A tyrosine on one helix of the Pseudidiomarina taiwanensis N-acetyltransferase was the landmark of this site, with the starting nanobody's CDR1 and CDR3 both gathered around it. CDR3 also reached across arginine-bearing strands to loops of acidic and aromatic residues.

Target: MRNNMTLQLRTASVDDLEPLLQLEQSCFDSDQLGRVNLRYLLQSPTAHVRLIEQLTHDQFSVVGYSIGLTRANSKIWRIYSLAVAAQARGQGIAARLIEDSLIRAKQLGCQTVSLEVMTTNTAALALYRRFGFEVTDLLAQYYENGEDGYRMRLTLREPN

Starting nanobody: QVQLVESGGGLVQAGGSLRLSCAASRRDAAYWVMAWFRQAPGKEREFVAKISPSGGRTTYGDSVKGRFTISRDNAEYLVYLQMDSLKPEDTAVYYCAADPGPYGDKDPEYWQYWGQGTQVTVSS

Structure prediction before any mutation:
């Protein structure tokens, strides 16, 4: 039995470390964030860790997250990591996390949202393109496993 | 908050060697990607080298490949840049940089933390 219409988006805290670490480990084969780094990011004022949890039988479980990185004097919001649990895919969770990142980036005064993605990840490329991201750079052998990456960027602009 | 402190810069004759060090203020830095950049007067900051958290993967800028070696000592929270066969063109302020994930980049804008820099001057 599923309870598929109760999704909550919120800022993660250090209490979310274990479920987030599990998702990171299950979603990525390479370049995984470890426990120490994730704990640091959860406490950093320049790391924006957001998660989506789903209510099932009166218990919330984390089904997706994003990590955005900013610097005080930079206009770039970097989507550093974004993951959705395999069993929760097909519910628009990745899109909601991307939308949340765009809204929060605007609120902080960022002008650009940037990310890196493996050149072979055609599903993620298609998703980001639907949001208006464009490939701006090829990053040769960017990932620890030797795979190439694309840098994708989206310019945040107010209609005027 | 992470502080990075470079040392080991100085004046050296062309063909000589120097070893730069970067000390990180937090133990967490042993789990971060680390890099060296440099900036000569009137030029943009240039990527020199980066090293994965484990030390198993290194990447070099084209102008220094084969002459410079990046390494790290995670027990001491130190990153090194061994610079051999130095040329006058290597004269610059050298900066240590760190990023809390495994990625890293050649574009300086994508690095979270920076040191104050150390001057390297190579005389002809």
């Amino acid at each position: 039995m599923r309870n598929n219409m109760t999704l909550q988006l919120r800022t993660a805290s250090v209490d979310d470390l274990e479920p987030l670490l599990q998702l990171e480990q299950s979603c990525f084969d390479s370049d995984q964030l470890g426990r120490v780094n994730l704990r640091y990011l959860l406490q950093s004022p320049t790391a924006h860790v957001r998660l989506i949890e789903q209510l099932t039988h009166d218990q919330f479980s984390v089904v997706g997250y994003s990590i955005g990185l900013t610097r005080a004097n930079s206009k770039i919001w970097r989507i550093y990591s974004l993951a959705v649990a395999a069993q929760a895919r097909g519910q628009g969770i990745a899109a909601r996390l991307i939308e949340d990142s765009l809204i929060r980036a605007k609120q902080l005064g960022c002008q650009t949202v940037s990310l890196e993605v493996m050149t072979t990840n055609t599903a993620a490329l298609a998703l980001y393109r639907r949001f208006g991201f464009e490939v701006t750079d090829l990053l040769a052998q960017y990932y620890e496993n030797g795979e190439d990456g694309y840098r994708m960027r989206l310019t945040l602009r107010e209609p005027n | 908050q992470v502080q990075l402190v470079e040392s080991g810069g100085g004046l050296v004759q062309a063909g000589g060697s120097l070893r730069l060090s970067c000390a990180a203020s937090r133990r967490d830095a042993a789990y971060w990607v680390m890099a060296w950049f440099r900036q000569a007067p009137g030029k943009e900051r240039e990527f020199v080298a980066k090293i994965s958290p484990s030390g198993g993967r290194t990447t070099y800028g084209d102008s220094v490949k084969g002459r410079f070696t990046i390494s790290r000592d995670n027990a001491e929270y130190l990153v090194y840049l061994q610079m051999d066969s130095l040329k006058p063109e290597d004269t610059a302020v050298y900066y240590c940089a760190a990023d809390p994930g495994p990625y890293g980049d050649k574009d300086p804008e994508y690095w979270q933390y920076w040191g104050q820099g150390t001057q390297v001057t190579v005389s002809s």

All structures and binding outcomes here were computer predictions, not measurements. Numbering runs sequentially along each chain rather than following an antibody scheme.

## Round 1: Asp28Asn, Gly101Ala, Tyr110Glu

Binder Asp28 lay against target Val36, and Gly101 hydrogen-bonded through its backbone to target Tyr80. Binder Tyr110 spanned the target's Ile76, Arg78, Ser114, Arg151 and Arg153.

The variant was predicted to bind far worse and had no reliable pose. Losing such a well-connected ring was a plausible cause, though it was not tested alone.

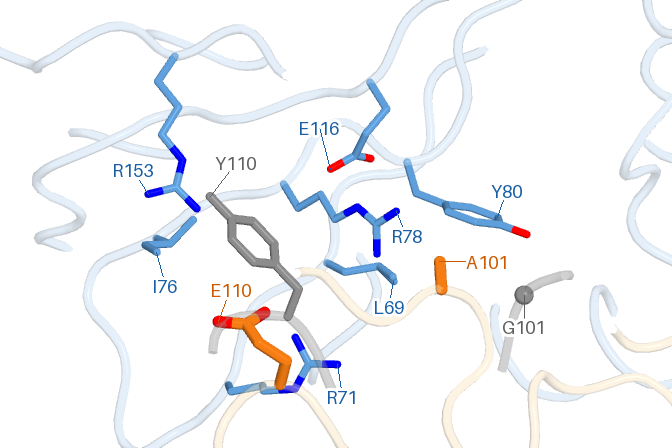
Tyr110Glu and Gly101Ala near target Ile76, Arg78 and Tyr80, with old side chains gray, new ones orange and target residues blue. In every panel, a dashed line is a polar contact in that particular model; the text counts only contacts that most of the models share.

## Round 2: Asp28Glu, Pro100Glu, Tyr113Gly

All three original residues faced the target helix: Asp28 at Val36, Pro100 at Asn37, Tyr40 and Leu41, and Tyr113 at Tyr40.

This combination ranked far lower and could not be placed confidently. Adding charge and removing a ring probably suited that largely nonpolar patch poorly.

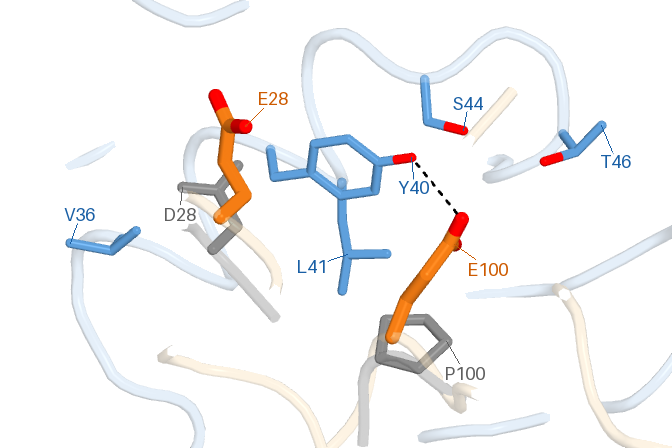
Pro100Glu and Asp28Glu beside target Val36, Tyr40 and Leu41.

## Round 3: Trp32Phe, Ser54Asp, Tyr103Pro

Binder Trp32 hydrogen-bonded to target Asn37 and leaned on Tyr40, while Ser54 grazed target Glu144. Binder Tyr103 sat among the target's Asp31, Tyr80, Tyr142 and Tyr143.

Together these substitutions were predicted to strengthen binding greatly, and the variant became the parent. Phe32 kept target Tyr40, Pro103 kept target Asp31 and Tyr142, and Asp54 had no lasting partner. Binder Asp28 now reached Tyr40, and new hydrogen bonds joined binder Arg57 to the Glu144 backbone and the binder Pro102 backbone to Tyr80. A second consecutive proline may have stiffened CDR3 in a useful shape, but no single substitution could be credited.

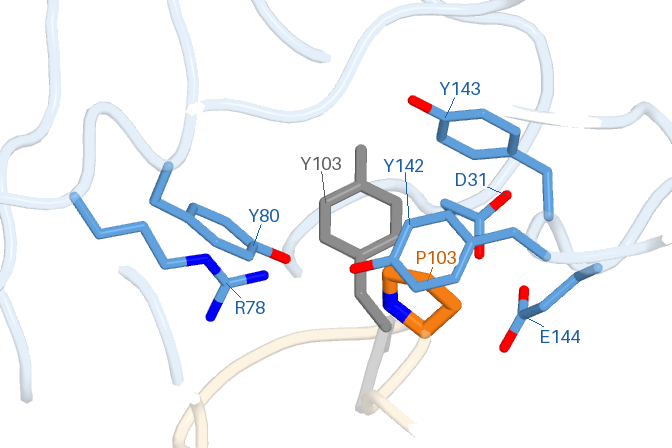
Tyr103Pro among target Asp31, Tyr80, Tyr142 and Tyr143.

## Round 4: Ala30Ser, Gly56Arg, Trp111Thr

Binder Ala30 and Gly56 had no stable target contacts, and Trp111 only brushed target Arg71.

Predicted binding was much weaker, with no dependable pose. The old contacts did not explain it, though replacing a glycine might have strained CDR2.

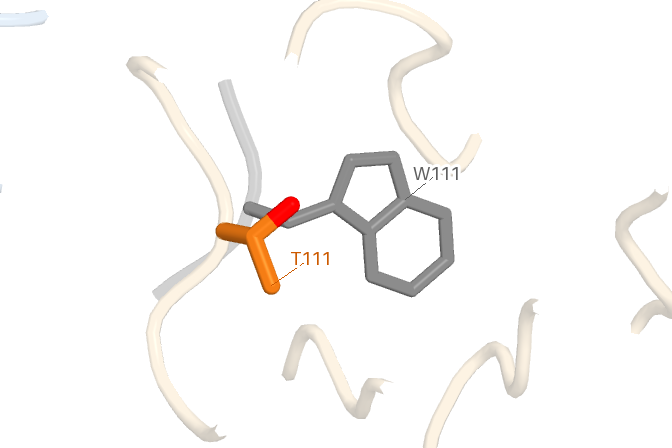
Trp111Thr, with no target residue near enough to draw.

## Round 5: Phe32Met, Glu109Leu, Tyr113Phe

Binder Phe32 rested on target Tyr40, to which Tyr113 hydrogen-bonded. Glu109 touched target Ile76 and made a backbone hydrogen bond to Arg71.

The design ranked far below the parent, and its placement was uncertain. Removing both a ring and a hydroxyl beside Tyr40 may have contributed.

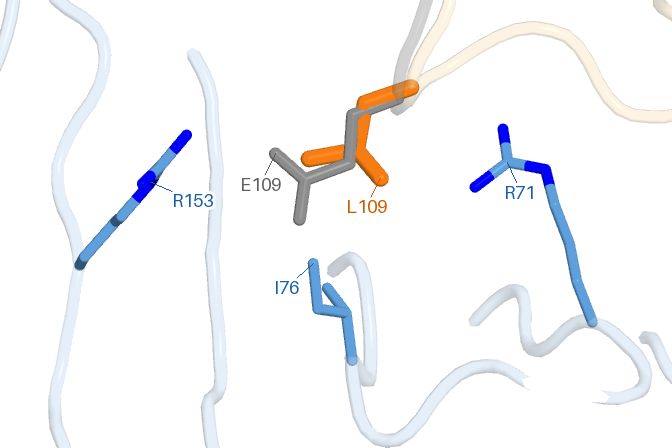
Glu109Leu near target Arg71, Ile76 and Arg153.

## Round 6: Pro102Arg, Pro103Tyr, Asp105Ser

Both binder prolines touched target Asp31, the first also bonding to Tyr80 and the second meeting Tyr142. Asp105 formed a salt bridge with target Arg151, close to the like-charged Glu116.

The result was predicted to bind far more weakly. Yet Arg102 gained a salt bridge to target Glu24 and hydrogen bonds to Ser81 and the Asp31 backbone, while Tyr103 also bonded to Asp31. Ser105 held Arg151 by only a hydrogen bond, and binder Tyr110 left target Ile76. The extra contacts apparently could not repay the lost rigidity or charge pairing.

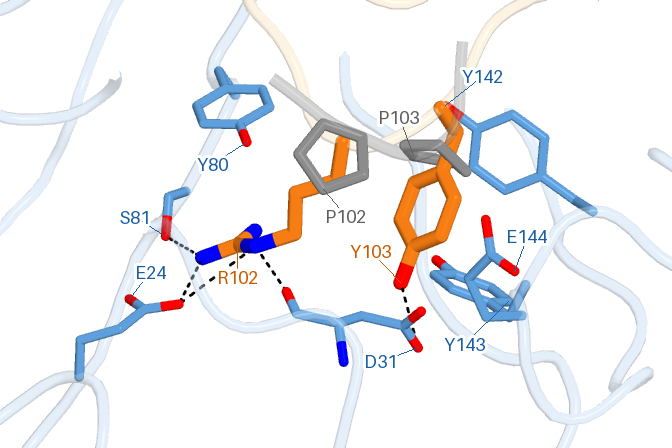
Pro102Arg and Pro103Tyr with target Glu24, Asp31, Ser81 and Tyr142.

## Round 7: Ala30Ser, Asp105Ser, Lys106Glu

Of these binder residues, only Asp105 had a steady partner, target Arg151.

The substitutions were predicted to weaken binding sharply. Ser105 again hydrogen-bonded to Arg151, while Ser30 and Glu106 stayed unengaged. Binder Asp107 took over the salt bridge, and Asp28 lost target Tyr40. This suggested that the acid mattered specifically at position 105.

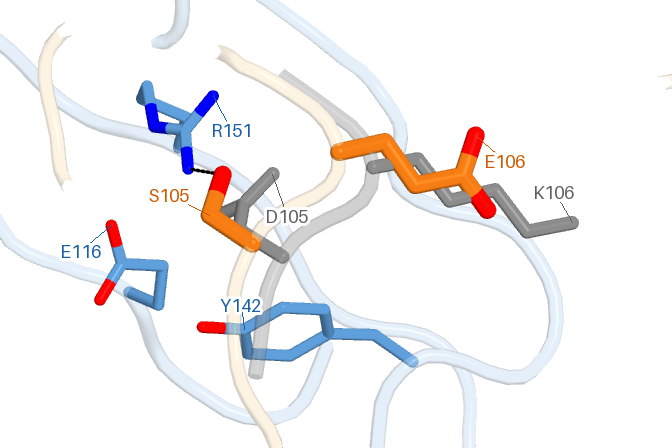
Asp105Ser and Lys106Glu with target Glu116, Tyr142 and Arg151.

## Round 8: Tyr31Asn, Pro103Tyr, Asp105Ser

Binder Tyr31 covered target Val36 and bonded through its backbone to Asn37. Pro103 met target Asp31 and Tyr142, and Asp105 paired with Arg151.

This variant ranked far lower. Asn31 kept the backbone bond but lost Val36, Tyr103 retained only Tyr142, and Ser105 scarcely reached Arg151. Binder Pro102 also lost its Tyr80 bond. Asp105Ser had now accompanied three large drops, making it a likely culprit, although it never appeared alone.

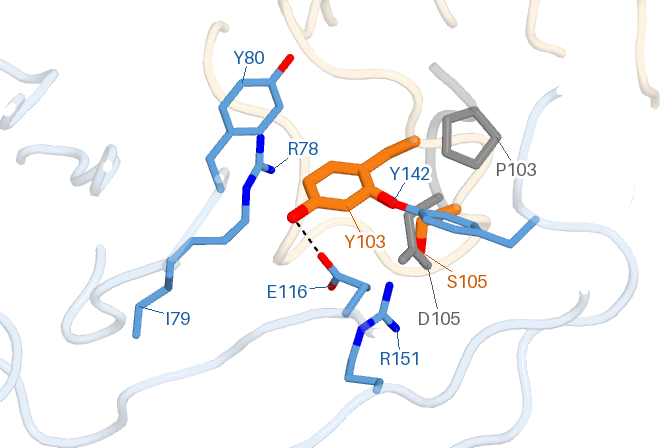
Pro103Tyr and Asp105Ser near target Tyr142 and Arg151, with the old binder overlaid on the new pose.

## Round 9: Tyr31Lys, Pro102Asp, Tyr113Phe

In the parent, Tyr31 contacted target Val36 and Asn37, Pro102 met target Asp31 and Tyr80, and Tyr113 bonded to target Tyr40.

Much worse binding was predicted, and no trustworthy pose emerged. An acid beside target Asp31 could have been repelled, and the two tyrosine replacements may have added to the cost.

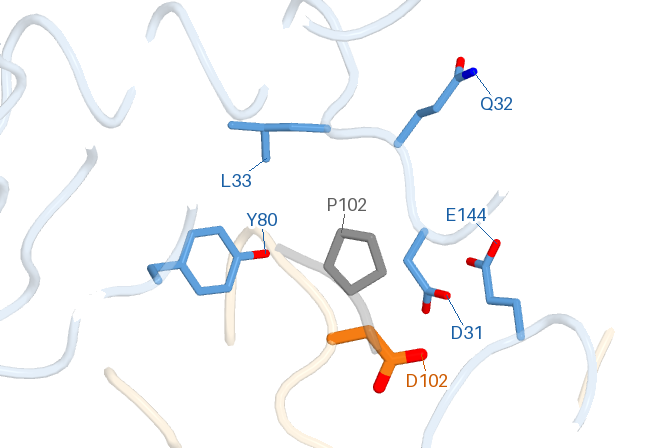
Pro102Asp near target Asp31, Tyr80 and Glu144.

## Round 10: Arg26Gly, Ser52Ala, Pro100Met

Binder Arg26 and Ser52 lightly touched target Tyr40 and Glu144, respectively. Pro100 nestled against target Tyr40 and Leu41, its backbone bonded to Asn37.

The design fell far below the parent in rank. Gly26 and Ala52 had no stable contacts. Met100 still lay against the helix, but its backbone bonded to target Tyr80 instead of Asn37, and binder Pro102 lost its own Tyr80 bond. The longer side chain may have shifted the loop.

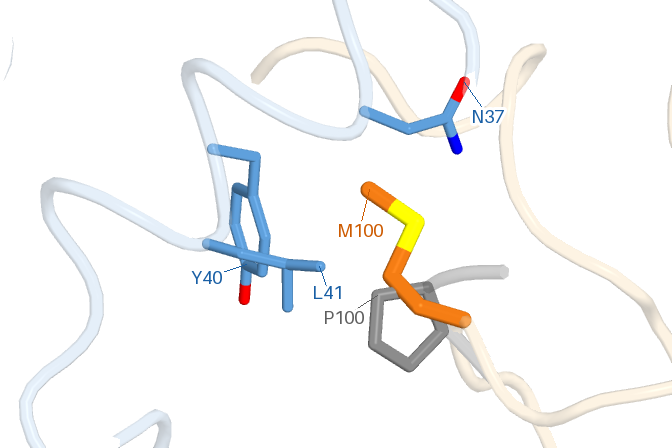
Pro100Met against target Asn37, Tyr40 and Leu41.

## Round 11: Ser52Val, Pro102Ile, Asp107Gln

Binder Ser52 and Asp107 skimmed target Glu144 and Arg151, respectively, while Pro102 engaged target Asp31 and Tyr80.

Binding was predicted to be far weaker. Ile102 lay against target Leu69 and Tyr80 without the backbone bond, Val52 found no partner, and Gln107 remained marginal. Target Arg71 traded binder Glu109 for Asp99 and Tyr110, suggesting that CDR3 had settled differently.

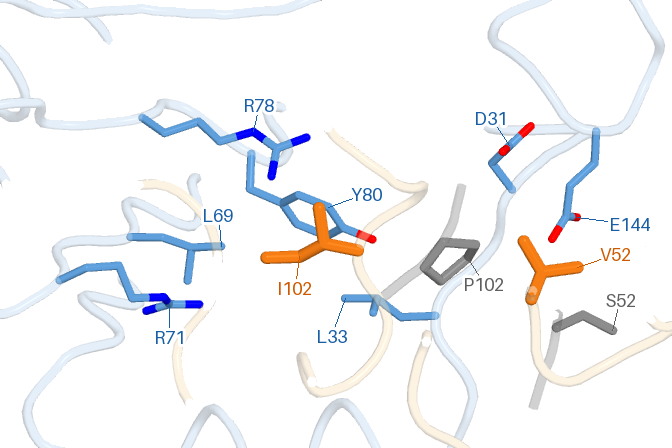
Pro102Ile and Ser52Val with target Asp31, Leu69, Tyr80 and Glu144.

## Round 12: Gly101Ser, Pro103Leu, Glu109Trp

Binder Gly101 grazed target Leu33 and Tyr80, Pro103 touched target Asp31 and Tyr142, and Glu109 met target Arg71 and Ile76.

This one ranked lower, though less severely than the earlier losses. Ser101 pressed on Tyr80, Leu103 added target Tyr143, and Trp109 spread over target Arg71, Ser74, Ile76 and Arg78. However, binder Tyr110 lost its packing on Ile76 and Ser114, and Pro102 its Tyr80 bond. The added bulk seemed to displace existing contacts.

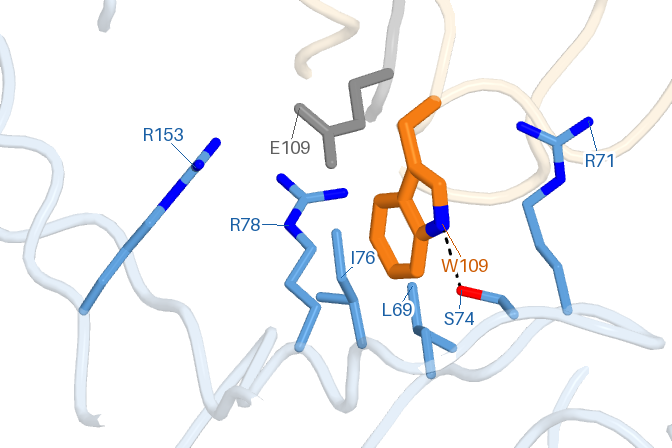
Glu109Trp beside target Arg71, Ser74, Ile76 and Arg78.

## Round 13: Lys50Arg, Arg57Met, Gly104Val

Binder Lys50 and Gly104 made glancing contact with target Tyr142. Arg57 lay along target Glu144 and hydrogen-bonded to its backbone.

The trio was predicted to weaken binding greatly. Met57 kept the packing without the bond, Arg50 had no steady contact, and Val104 remained peripheral. Target Arg71 switched partners as in round 11. Either the missing bond or reduced backbone freedom at 104 could have contributed.

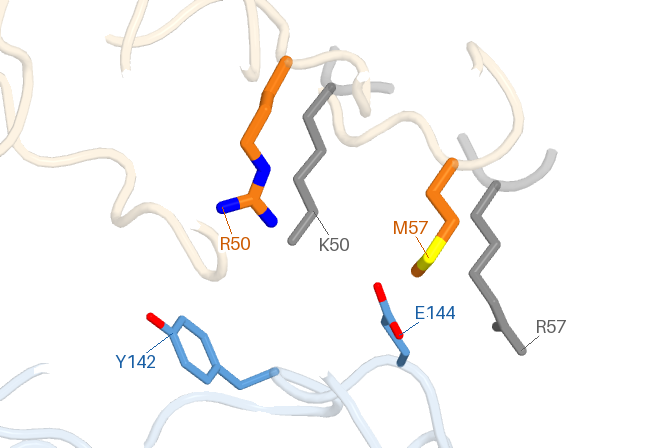
Arg57Met and Lys50Arg near target Tyr142 and Glu144.

## Round 14: Pro100Ile, Glu109Asp, Tyr113Ser

Binder Pro100 and Tyr113 both engaged the target helix at Tyr40, while Glu109 reached target Arg71 and Ile76.

The variant was predicted to bind much worse. Like methionine, Ile100 kept the helix packing but moved its backbone bond from target Asn37 to Tyr80. Asp109 hardly reached its partners and Ser113 lost Tyr40, so shortening those side chains probably hurt as well.

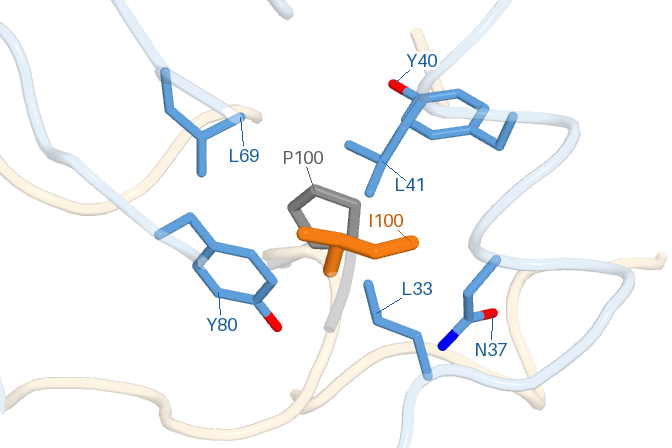
Pro100Ile among target Asn37, Tyr40, Leu41 and Tyr80.

## Round 15: Ala30Ser, Lys106Glu, Trp111Thr

Neither Ala30 nor Lys106 of the binder held the target steadily, and Trp111 just grazed target Arg71.

The design was predicted to bind far more tightly and became the parent. The new side chains were no more engaged than the old, so their contacts did not explain the gain. Elsewhere, binder Gln1, Val2 and Gly101 gained hydrogen bonds to target Thr46, Tyr40 and Tyr80, respectively. Binder Arg57 left target Glu144, and Tyr110 lost its bond to target Ser114.

An indirect effect on loop shape or charge seemed possible. Rounds 4 and 7 had each contained two of these substitutions, which cast suspicion on Gly56Arg and Asp105Ser, unless the benefit required all three together.

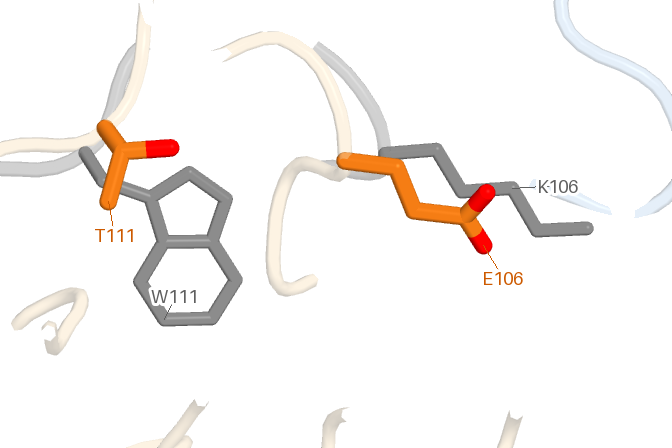
Trp111Thr and Lys106Glu, with no target residue near enough to draw.

## Round 16: Arg57His, Pro100Thr, Pro102Ile

In the new parent, Arg57 bonded to the backbone of target Gln141 and Tyr143. Pro100 contacted target Asn37, Tyr40, Leu41 and Leu69, and Pro102 met target Asp31, Tyr80 and Glu144.

The variant ranked far lower and lacked a convincing pose. Replacing both prolines probably loosened CDR3, and histidine may have lacked arginine's reach.

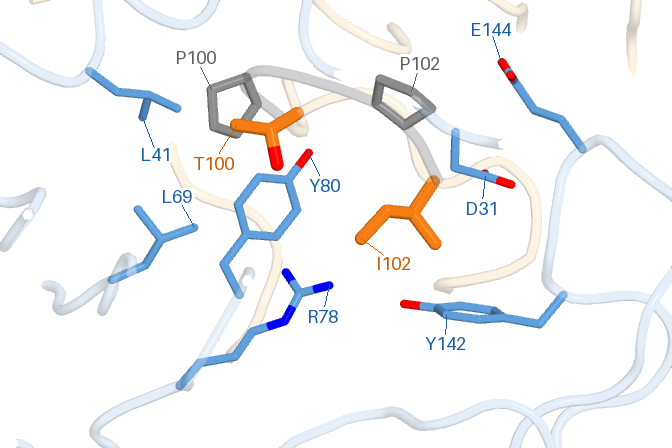
Pro100Thr and Pro102Ile near target Asp31, Leu41 and Tyr80, with the variant overlaid on the parent's pose.

## What the predictions favored

The best design came from round 15 and ranked far above the start, with a confidently modelled interface. It carried Ala30Ser, Trp32Phe, Ser54Asp, Tyr103Pro, Lys106Glu and Trp111Thr.

Final nanobody: QVQLVESGGGLVQAGGSLRLSCAASRRDASYFVMAWFRQAPGKEREFVAKISPDGGRTTYGDSVKGRFTISRDNAEYLVYLQMDSLKPEDTAVYYCAADPGPPGDEDPEYTQYWGQGTQVTVSS

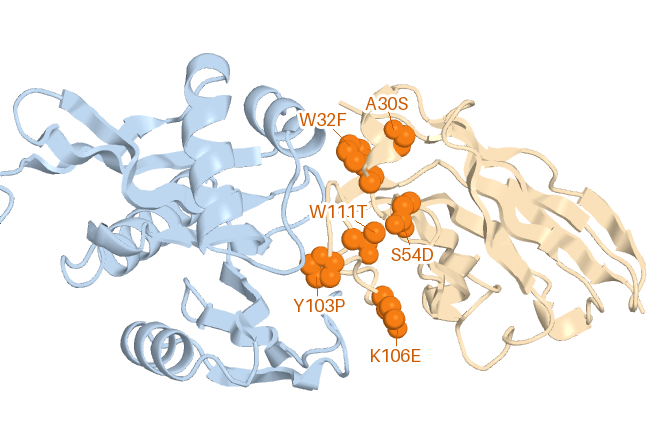
The final complex, with the target pale blue, the binder pale orange and side chains that differ from the start as orange spheres.

Because substitutions always came in groups, the preferences at each position were inferences. Against the target helix, the predictions favored binder aromatics at 31 and 32, proline at 100, and a tyrosine at 113 able to hydrogen-bond to target Tyr40. Near target Asp31, Tyr80 and Tyr142, they favored the compact binder stretch of Gly101, Pro102, Pro103 and Gly104, with Arg57 reaching the nearby target backbone. The basic strands were best matched by binder Tyr110 and by acids at 105 and 109, paired with target Arg151 and Arg153.

The predictions argued against replacing binder Pro100, Pro102 or Tyr113, neutralizing Asp105, or enlarging the loop glycines. Larger side chains that collected new contacts while existing ones slipped ranked lower, so preserving CDR3's shape and backbone hydrogen bonds appeared to matter more than adding bulk.